Editing an antibody Fv against a C-type lysozyme inhibitor domain

The surface this antibody covers is a stretch of β-strands and adjoining loops on a C-type lysozyme inhibitor domain-containing protein from Pseudomonadota. The strands display a mix of hydrophobic and charged side chains, while the loops are rich in small and polar residues that leave backbone within reach.

Target sequence: MKKLALAAALLALAACASPTTPGGPRADWRCDGGAAFSMRLTSEGNAEVFAAGQIYHLPGVQAGSGTRYTNGSVEYWEHGDEAMLNGARGGPYTNCRRG

Starting Fv: VH: QVQLPESGPRLVKPSETLSLTCSVSGESITRLGVSWTWIRQHPGKGLEWIGNIFSGGNTFYSPSLKTRLTISIDTSKNQFYLRLNSATAADTAVYYCARIVLGKNSSGLYYDAIDVWGQGTTVTVSS VL: DIVMTQSPLSLPVTPGEPASISCRSSQSLLESNGYNYLDWYLQKPGQSPQLLIYLGSNRFSGVPDRFSGSGSGTYFTLKISRVEAEDVGVYYCMQITWRRITFGQGTKVEIK

This is the structural model for those sequences.
């Protein structure tokens, strides 16, 4: 029930993802416990993360490995085929893999 | 004033589980831009990293300890935990919990560092 | 796994003299963004460790300017321009990546 609503919301968000900050294609992440989120890079180089009905706009920060984005409240960090998302609603988002 | 007191049994028998608690005071354990780590120091030896946990539940473990190791977090108690199964005398050490910060200096440069350490607790594994 | 190797492991000094500690990593710590992800820590006798230097060369807040870090890639140096009695303890280099942290063996600095 919740997964179907989440999947529909993710598809709807992807369809509407360009009103003010057009960007590239969305990447889908599937995590333990059926949790999932999507993200895309904006034309400004920020990460736009959609999780559990919320959109997060995360500036990039330099990192020792991988690619890291945070606004101080929510953090998205990816490395190869792995990612983590901290501070977003609908978690935990653990052991996330590209979908 | 962030403080990270460690607590738990100071004596553990061989084959039993070594269990420690880090109580975070002065901030929420869910604060973004930080993660939590366990580090130990064997008698007369240097620092050895055990593992990390992020507020979202992601963990990363030292490969040498991974098969025996669990690190967990309880956000409602503002605590994180170390559990090391099948203890041996080689696990005798001072155990520290610590905070890894994503810091930002005055020039806007980000860095990762361990900026707050607990006082350390000695655990002896002895028959 | 990234191995961090310090030299020397024991460094007796006279107060007022300089001290120099090296750290070598088995893999480059220089990332494509141009920064070296290498920290230095000091553990004074009976105390928990404390941060001195981050990103190879940046002093942490409150660290005296007699401490300086340099180097790049696989070789790094911590220098103390004039050792004071309060600088005794064990110095560690450390790297941090996405999945793990590795410390050097430590360099014990002591008054001779």

The structures and changes in binding described here are all computational predictions, not measured results. Residues are numbered sequentially along each chain, without an antibody numbering scheme. Each candidate is built from and compared with the reference, meaning the best design up to that point.

1. Heavy-chain F60Y is disfavored by the calculation. In the reference, this CDR-H2 phenylalanine rests against target M84, a natural partner for an aromatic ring. Tyrosine adds only a hydroxyl, which could be awkward to accommodate in a snug hydrophobic contact. The candidate has no reliable modelled pose, however, so that is only a guess. F60 stays.

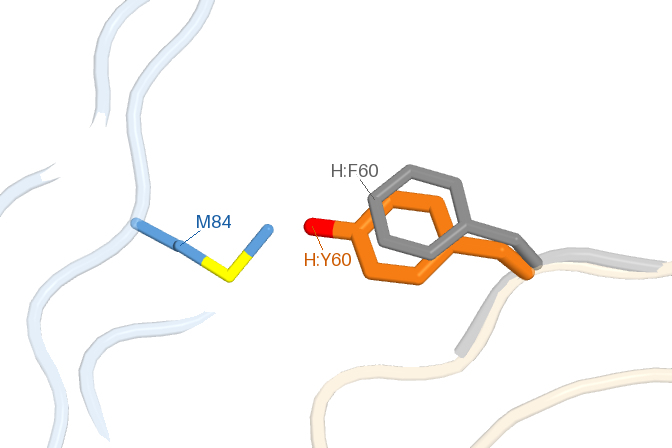
Heavy-chain F60Y is overlaid on the earlier pose beside target M84, with the old side chain in gray, the new one in orange and target residues in blue. These views use one predicted model apiece and draw its polar contacts as dashes; the text goes by what most predictions agree on, which may be fewer bonds.

2. Heavy-chain L32V is computed to be strongly favorable. The CDR-H1 leucine lies against target G72, S73, V74 and N86, and valine keeps these neighbors while adding target E75. The shorter, β-branched side chain may let the antibody settle closer to this turn and the start of the next strand, although the contact change is modest for so large a gain. This candidate becomes the reference.

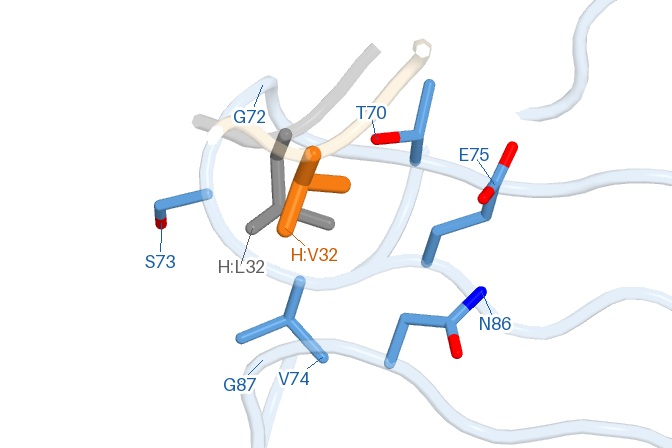
Heavy-chain L32V is shown with target G72, S73, V74, E75 and N86.

3. The calculation strongly disfavors heavy-chain L109A. This CDR-H3 leucine only grazes target Q62, and alanine makes no consistent contact. The larger changes are elsewhere: heavy-chain Y110 loses both its packing and its backbone hydrogen bond with target Q62, and heavy-chain V32 leaves target N86. New contacts from heavy-chain L102 to target V61 and from light-chain Y37 to the target Q62 backbone evidently do not compensate. L109, which is retained, probably helps hold the loop in shape.

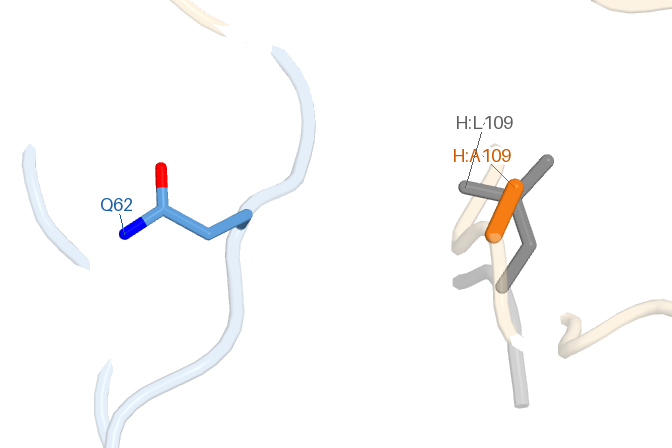
Heavy-chain L109A is shown near target Q62.

4. Heavy-chain L102Y together with light-chain E31H is favored by the calculation. In CDR-H3, the leucine lies against target R68, whereas tyrosine hydrogen-bonds to R68 through backbone and brings its ring against target W77. In CDR-L1, histidine keeps the glutamate's contact with target G64 and adds a hydrogen bond to the target A63 backbone. Meanwhile, heavy-chain D112 loses its salt bridge to target R68, and heavy-chain Y110 loses its backbone hydrogen bond to target Q62. The new aromatic contact and hydrogen bonds plausibly outweigh those losses, but neither edit can be credited alone. Both enter the reference.

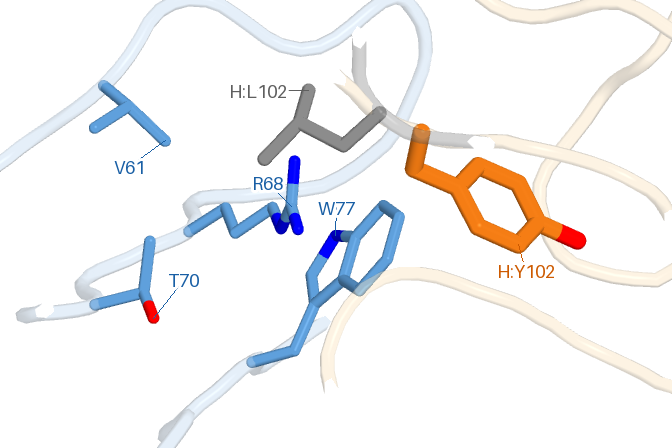
Heavy-chain L102Y is shown with target V61, R68, T70 and W77.

5. Light-chain T97D leaves the computed binding essentially unchanged. Threonine and aspartate both just brush target S65 from CDR-L3. The added negative charge finds no partner and seems to carry little cost, as one might expect at the rim of an interface. The reference keeps T97.

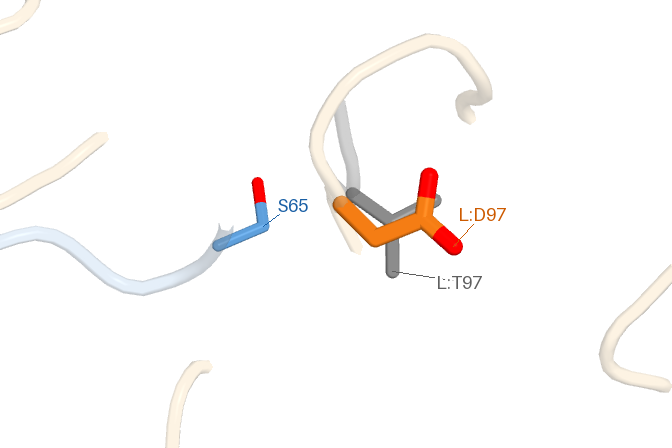
Light-chain T97D is shown beside target S65.

6. Combining heavy-chain G57P with heavy-chain Y102W is computed to be very unfavorable. Tryptophan reaches target V61, R68 and T70 and hydrogen-bonds to the target Q62 backbone, but gives up the tyrosine's hydrogen bond to R68 and its contact with target W77. In CDR-H2, glycine skims target T94, and proline skims both T94 and P92. Heavy-chain V32 trades target N86 for G72, and light-chain W98 gains contact with target E82. The larger ring may be misplaced, or proline may restrict a turn that needs glycine's freedom. This candidate cannot separate the two, and neither edit is kept.

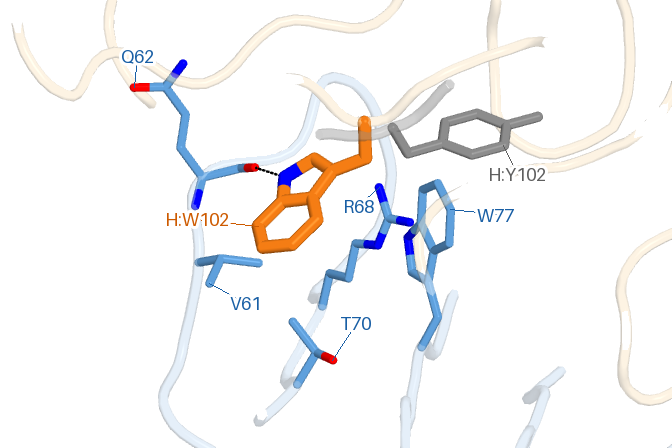
Heavy-chain Y102W is shown among target V61, Q62, R68, T70 and W77.

7. Heavy-chain G56H is heavily disfavored by the calculation. The CDR-H2 glycine forms a backbone hydrogen bond with target N86, and histidine replaces it with packing against N86 and G87. Heavy-chain V32 also loses target N86, and light-chain R99 ends up near the like charge of target R97. A likely reading is that a bulky side chain here prevents the close backbone approach and shifts the rest of the antibody. G56 remains.

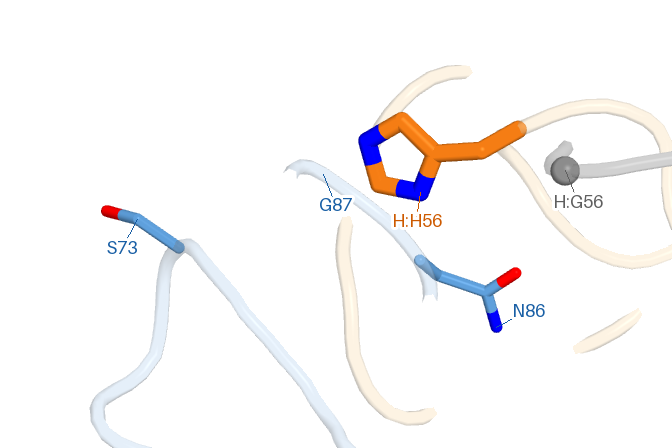
Heavy-chain G56H is shown with target S73, N86 and G87.

8. Light-chain R99G comes out as favorable in the calculation. The CDR-L3 arginine lies along target E82 and forms a salt bridge with it, while glycine has no lasting target contact. Its neighbor, light-chain W98, now rests against E82. An exposed salt bridge can be worth little once desolvation and side-chain ordering are paid for, and glycine may give the tryptophan room or flexibility to seat better. The edit is carried into the reference.

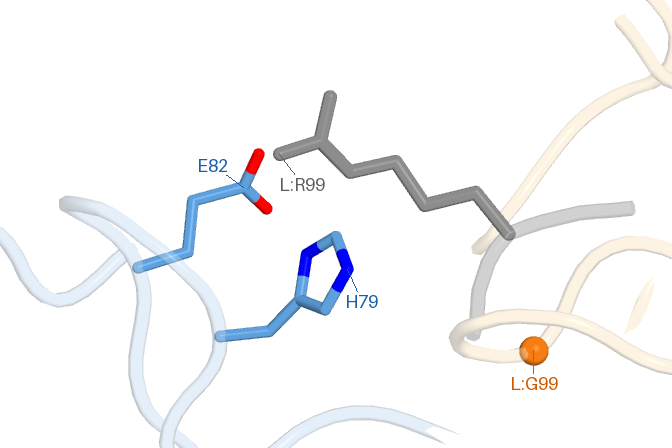
Light-chain R99G is shown near target H79 and E82.

9. For heavy-chain N58A, the computed effect is unfavorable. This CDR-H2 asparagine touches target M84 and T94 and hydrogen-bonds to the backbone of target Y93 and N95. Alanine keeps only the M84 contact, although heavy-chain F54 picks up target W77. A small amide is well suited to pairing with exposed backbone, and losing those bonds probably explains the cost. N58 is kept.

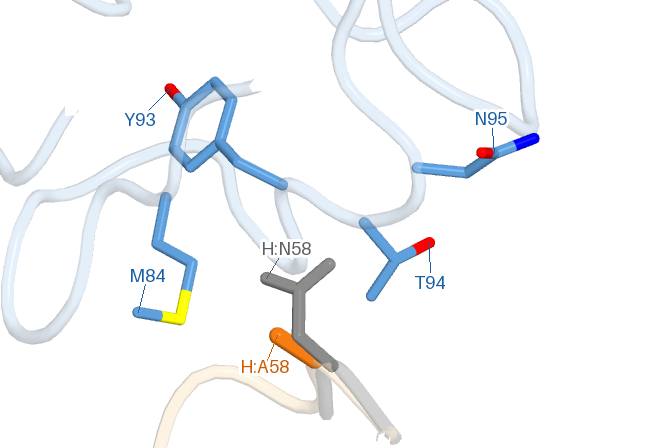
Heavy-chain N58A is shown with target M84, Y93, T94 and N95.

10. The calculation disfavors light-chain W98N. The tryptophan spreads across target W77, E78, H79, E82 and M84, hydrogen-bonds to E82 and makes a backbone hydrogen bond with target S65. Asparagine merely grazes S65. The heavy chain adjusts, with F54 reaching target W77 and F60 reaching target H79. Heavy-chain G56 moves its hydrogen bond from target N86 to T94, while heavy-chain N58 stops lying against T94. These shifts apparently cannot replace a broad ring covering the strands, so W98 stays.

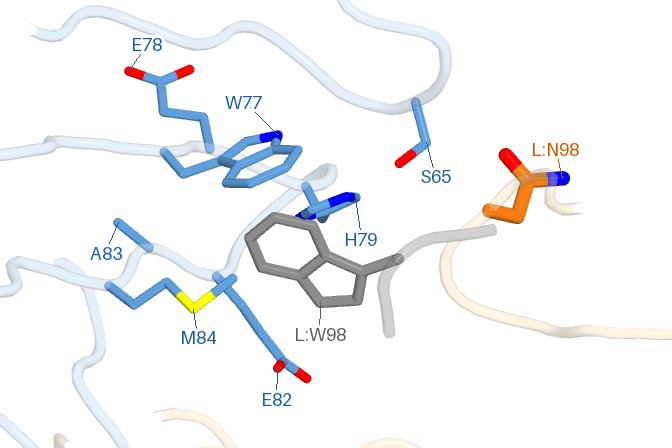
Light-chain W98N is shown with target S65, W77, H79, E82 and M84.

11. Heavy-chain G56Y paired with light-chain W98Q is computed to be strongly unfavorable. Glutamine only brushes target G64 and S65, abandoning the surface the tryptophan covers. Tyrosine lies against target M84, N86 and T94 but lacks the glycine's hydrogen bond to N86. Heavy-chain V32 loses target S73 and N86, and heavy-chain N58 loses its bond to target Y93. There are gains too, as heavy-chain T30 hydrogen-bonds to target N86 and heavy-chain F54 and F60 again reach target W77 and H79. Candidates 7 and 10 suggest that both edits contribute to the penalty, and both are discarded.

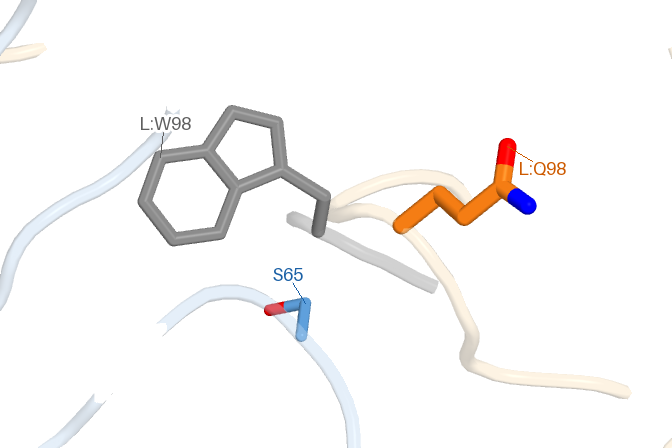
Light-chain W98Q is shown near target S65, with the old binder overlaid on the new pose.

12. Heavy-chain F54I with heavy-chain Y110L is disfavored by a wide computed margin. In the reference, F54 in CDR-H2 meets target M84, and Y110 in CDR-H3 covers target V61 and Q62. Both edits exchange a flat ring for a smaller aliphatic group, which may fill the space poorly. The modelled pose is too uncertain to identify new contacts or say which edit matters more. The reference is unchanged.

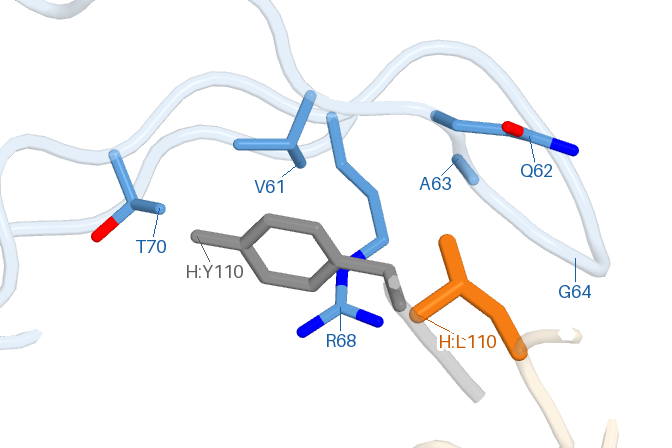
Heavy-chain Y110L is shown with target V61, Q62, A63, G64, R68 and T70.

13. The calculation also disfavors heavy-chain F54Y combined with heavy-chain Y110W. Tyrosine at 54 keeps target M84 and adds target W77, while tryptophan at 110 keeps target V61 and Q62. The contacts therefore offer no explanation for the decline. Aromatic character alone seems insufficient at one or both positions, and neither edit is adopted.

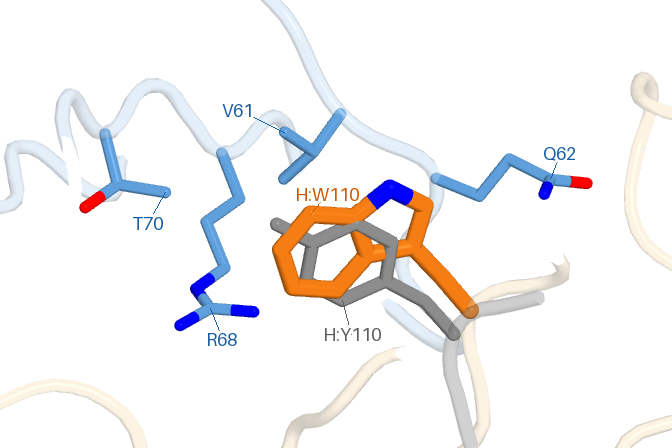
Heavy-chain Y110W is shown with target V61, Q62, R68 and T70.

14. Heavy-chain D112E is computed to be about neutral. The CDR-H3 aspartate makes only marginal contact with target G64, and the longer glutamate reaches far enough to hydrogen-bond to its backbone. The cost of ordering and desolvating a flexible, charged side chain may cancel that gain. D112 stays in the reference.

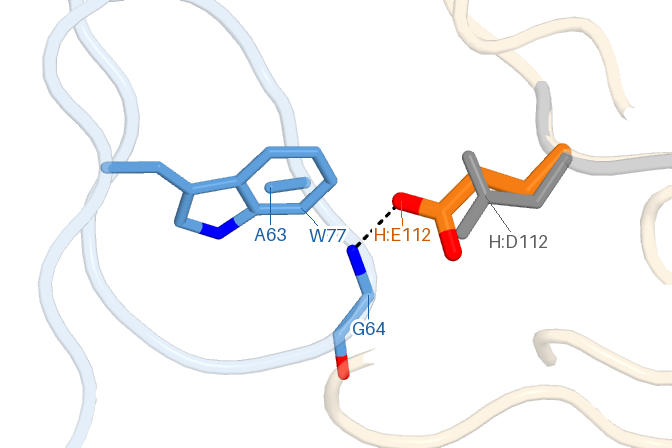
Heavy-chain D112E is shown with target A63, G64 and W77.

15. Light-chain Y37D is computed to be unfavorable. The CDR-L1 tyrosine lies over target A63 and G64, whereas aspartate only skims G64. Such small target residues leave a flat patch that a ring can cover, and a short carboxylate presumably offers neither the reach nor the nonpolar surface. Y37 is retained.

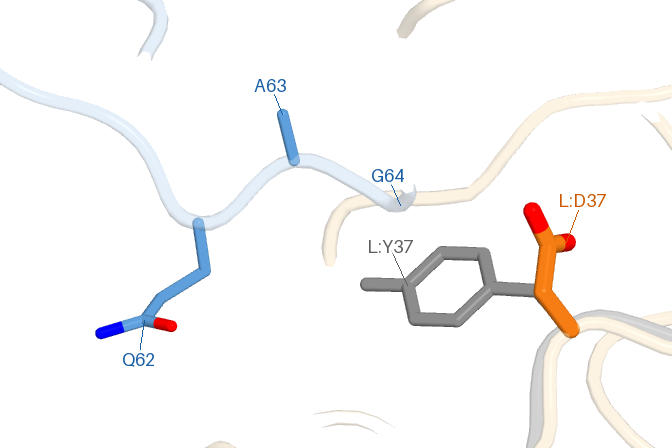
Light-chain Y37D is shown with target Q62, A63 and G64.

The best design overall is candidate 8, which carries heavy-chain L32V and L102Y and light-chain E31H and R99G. The calculation strongly favors it over the starting Fv and models its interface with confidence.

Final Fv: VH: QVQLPESGPRLVKPSETLSLTCSVSGESITRVGVSWTWIRQHPGKGLEWIGNIFSGGNTFYSPSLKTRLTISIDTSKNQFYLRLNSATAADTAVYYCARIVYGKNSSGLYYDAIDVWGQGTTVTVSS VL: DIVMTQSPLSLPVTPGEPASISCRSSQSLLHSNGYNYLDWYLQKPGQSPQLLIYLGSNRFSGVPDRFSGSGSGTYFTLKISRVEAEDVGVYYCMQITWGRITFGQGTKVEIK

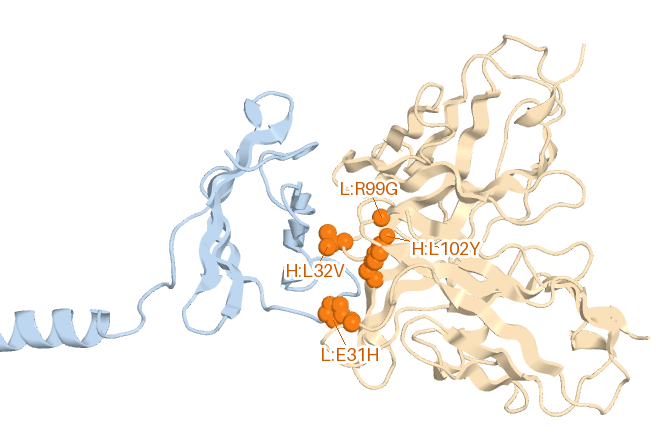
The whole final complex is shown with the target in pale blue, the binder in pale orange and the side chains that differ from the start as orange spheres.

For this target, the predictions favor aromatic coverage of the strands. That means tryptophan at light-chain 98 across the target surface from W77 to M84, with phenylalanines at heavy-chain 54 and 60 against target M84. They also favor rings over the target loop from V61 to G64, supplied by heavy-chain Y110 and light-chain Y37. Heavy-chain Y102 against target R68 and W77 and light-chain H31 at the target A63 backbone are supported as a pair, and the evidence for heavy-chain 54 and 110 likewise comes only from combined edits.

Around target N86, the predictions favor a close fit from compact residues: valine at heavy-chain 32, glycine at heavy-chain 56 and asparagine at heavy-chain 58 to bond with the backbone of target Y93 and N95. They prefer glycine at light-chain 99 to a salt-bridging arginine, and are indifferent to the acidic edits tried at light-chain 97 and heavy-chain 112. They argue against adding bulk at heavy-chain 56, replacing light-chain W98 or Y37 with smaller polar residues, adding a hydroxyl to heavy-chain F60, or trimming heavy-chain L109 on the grounds that it makes so little contact.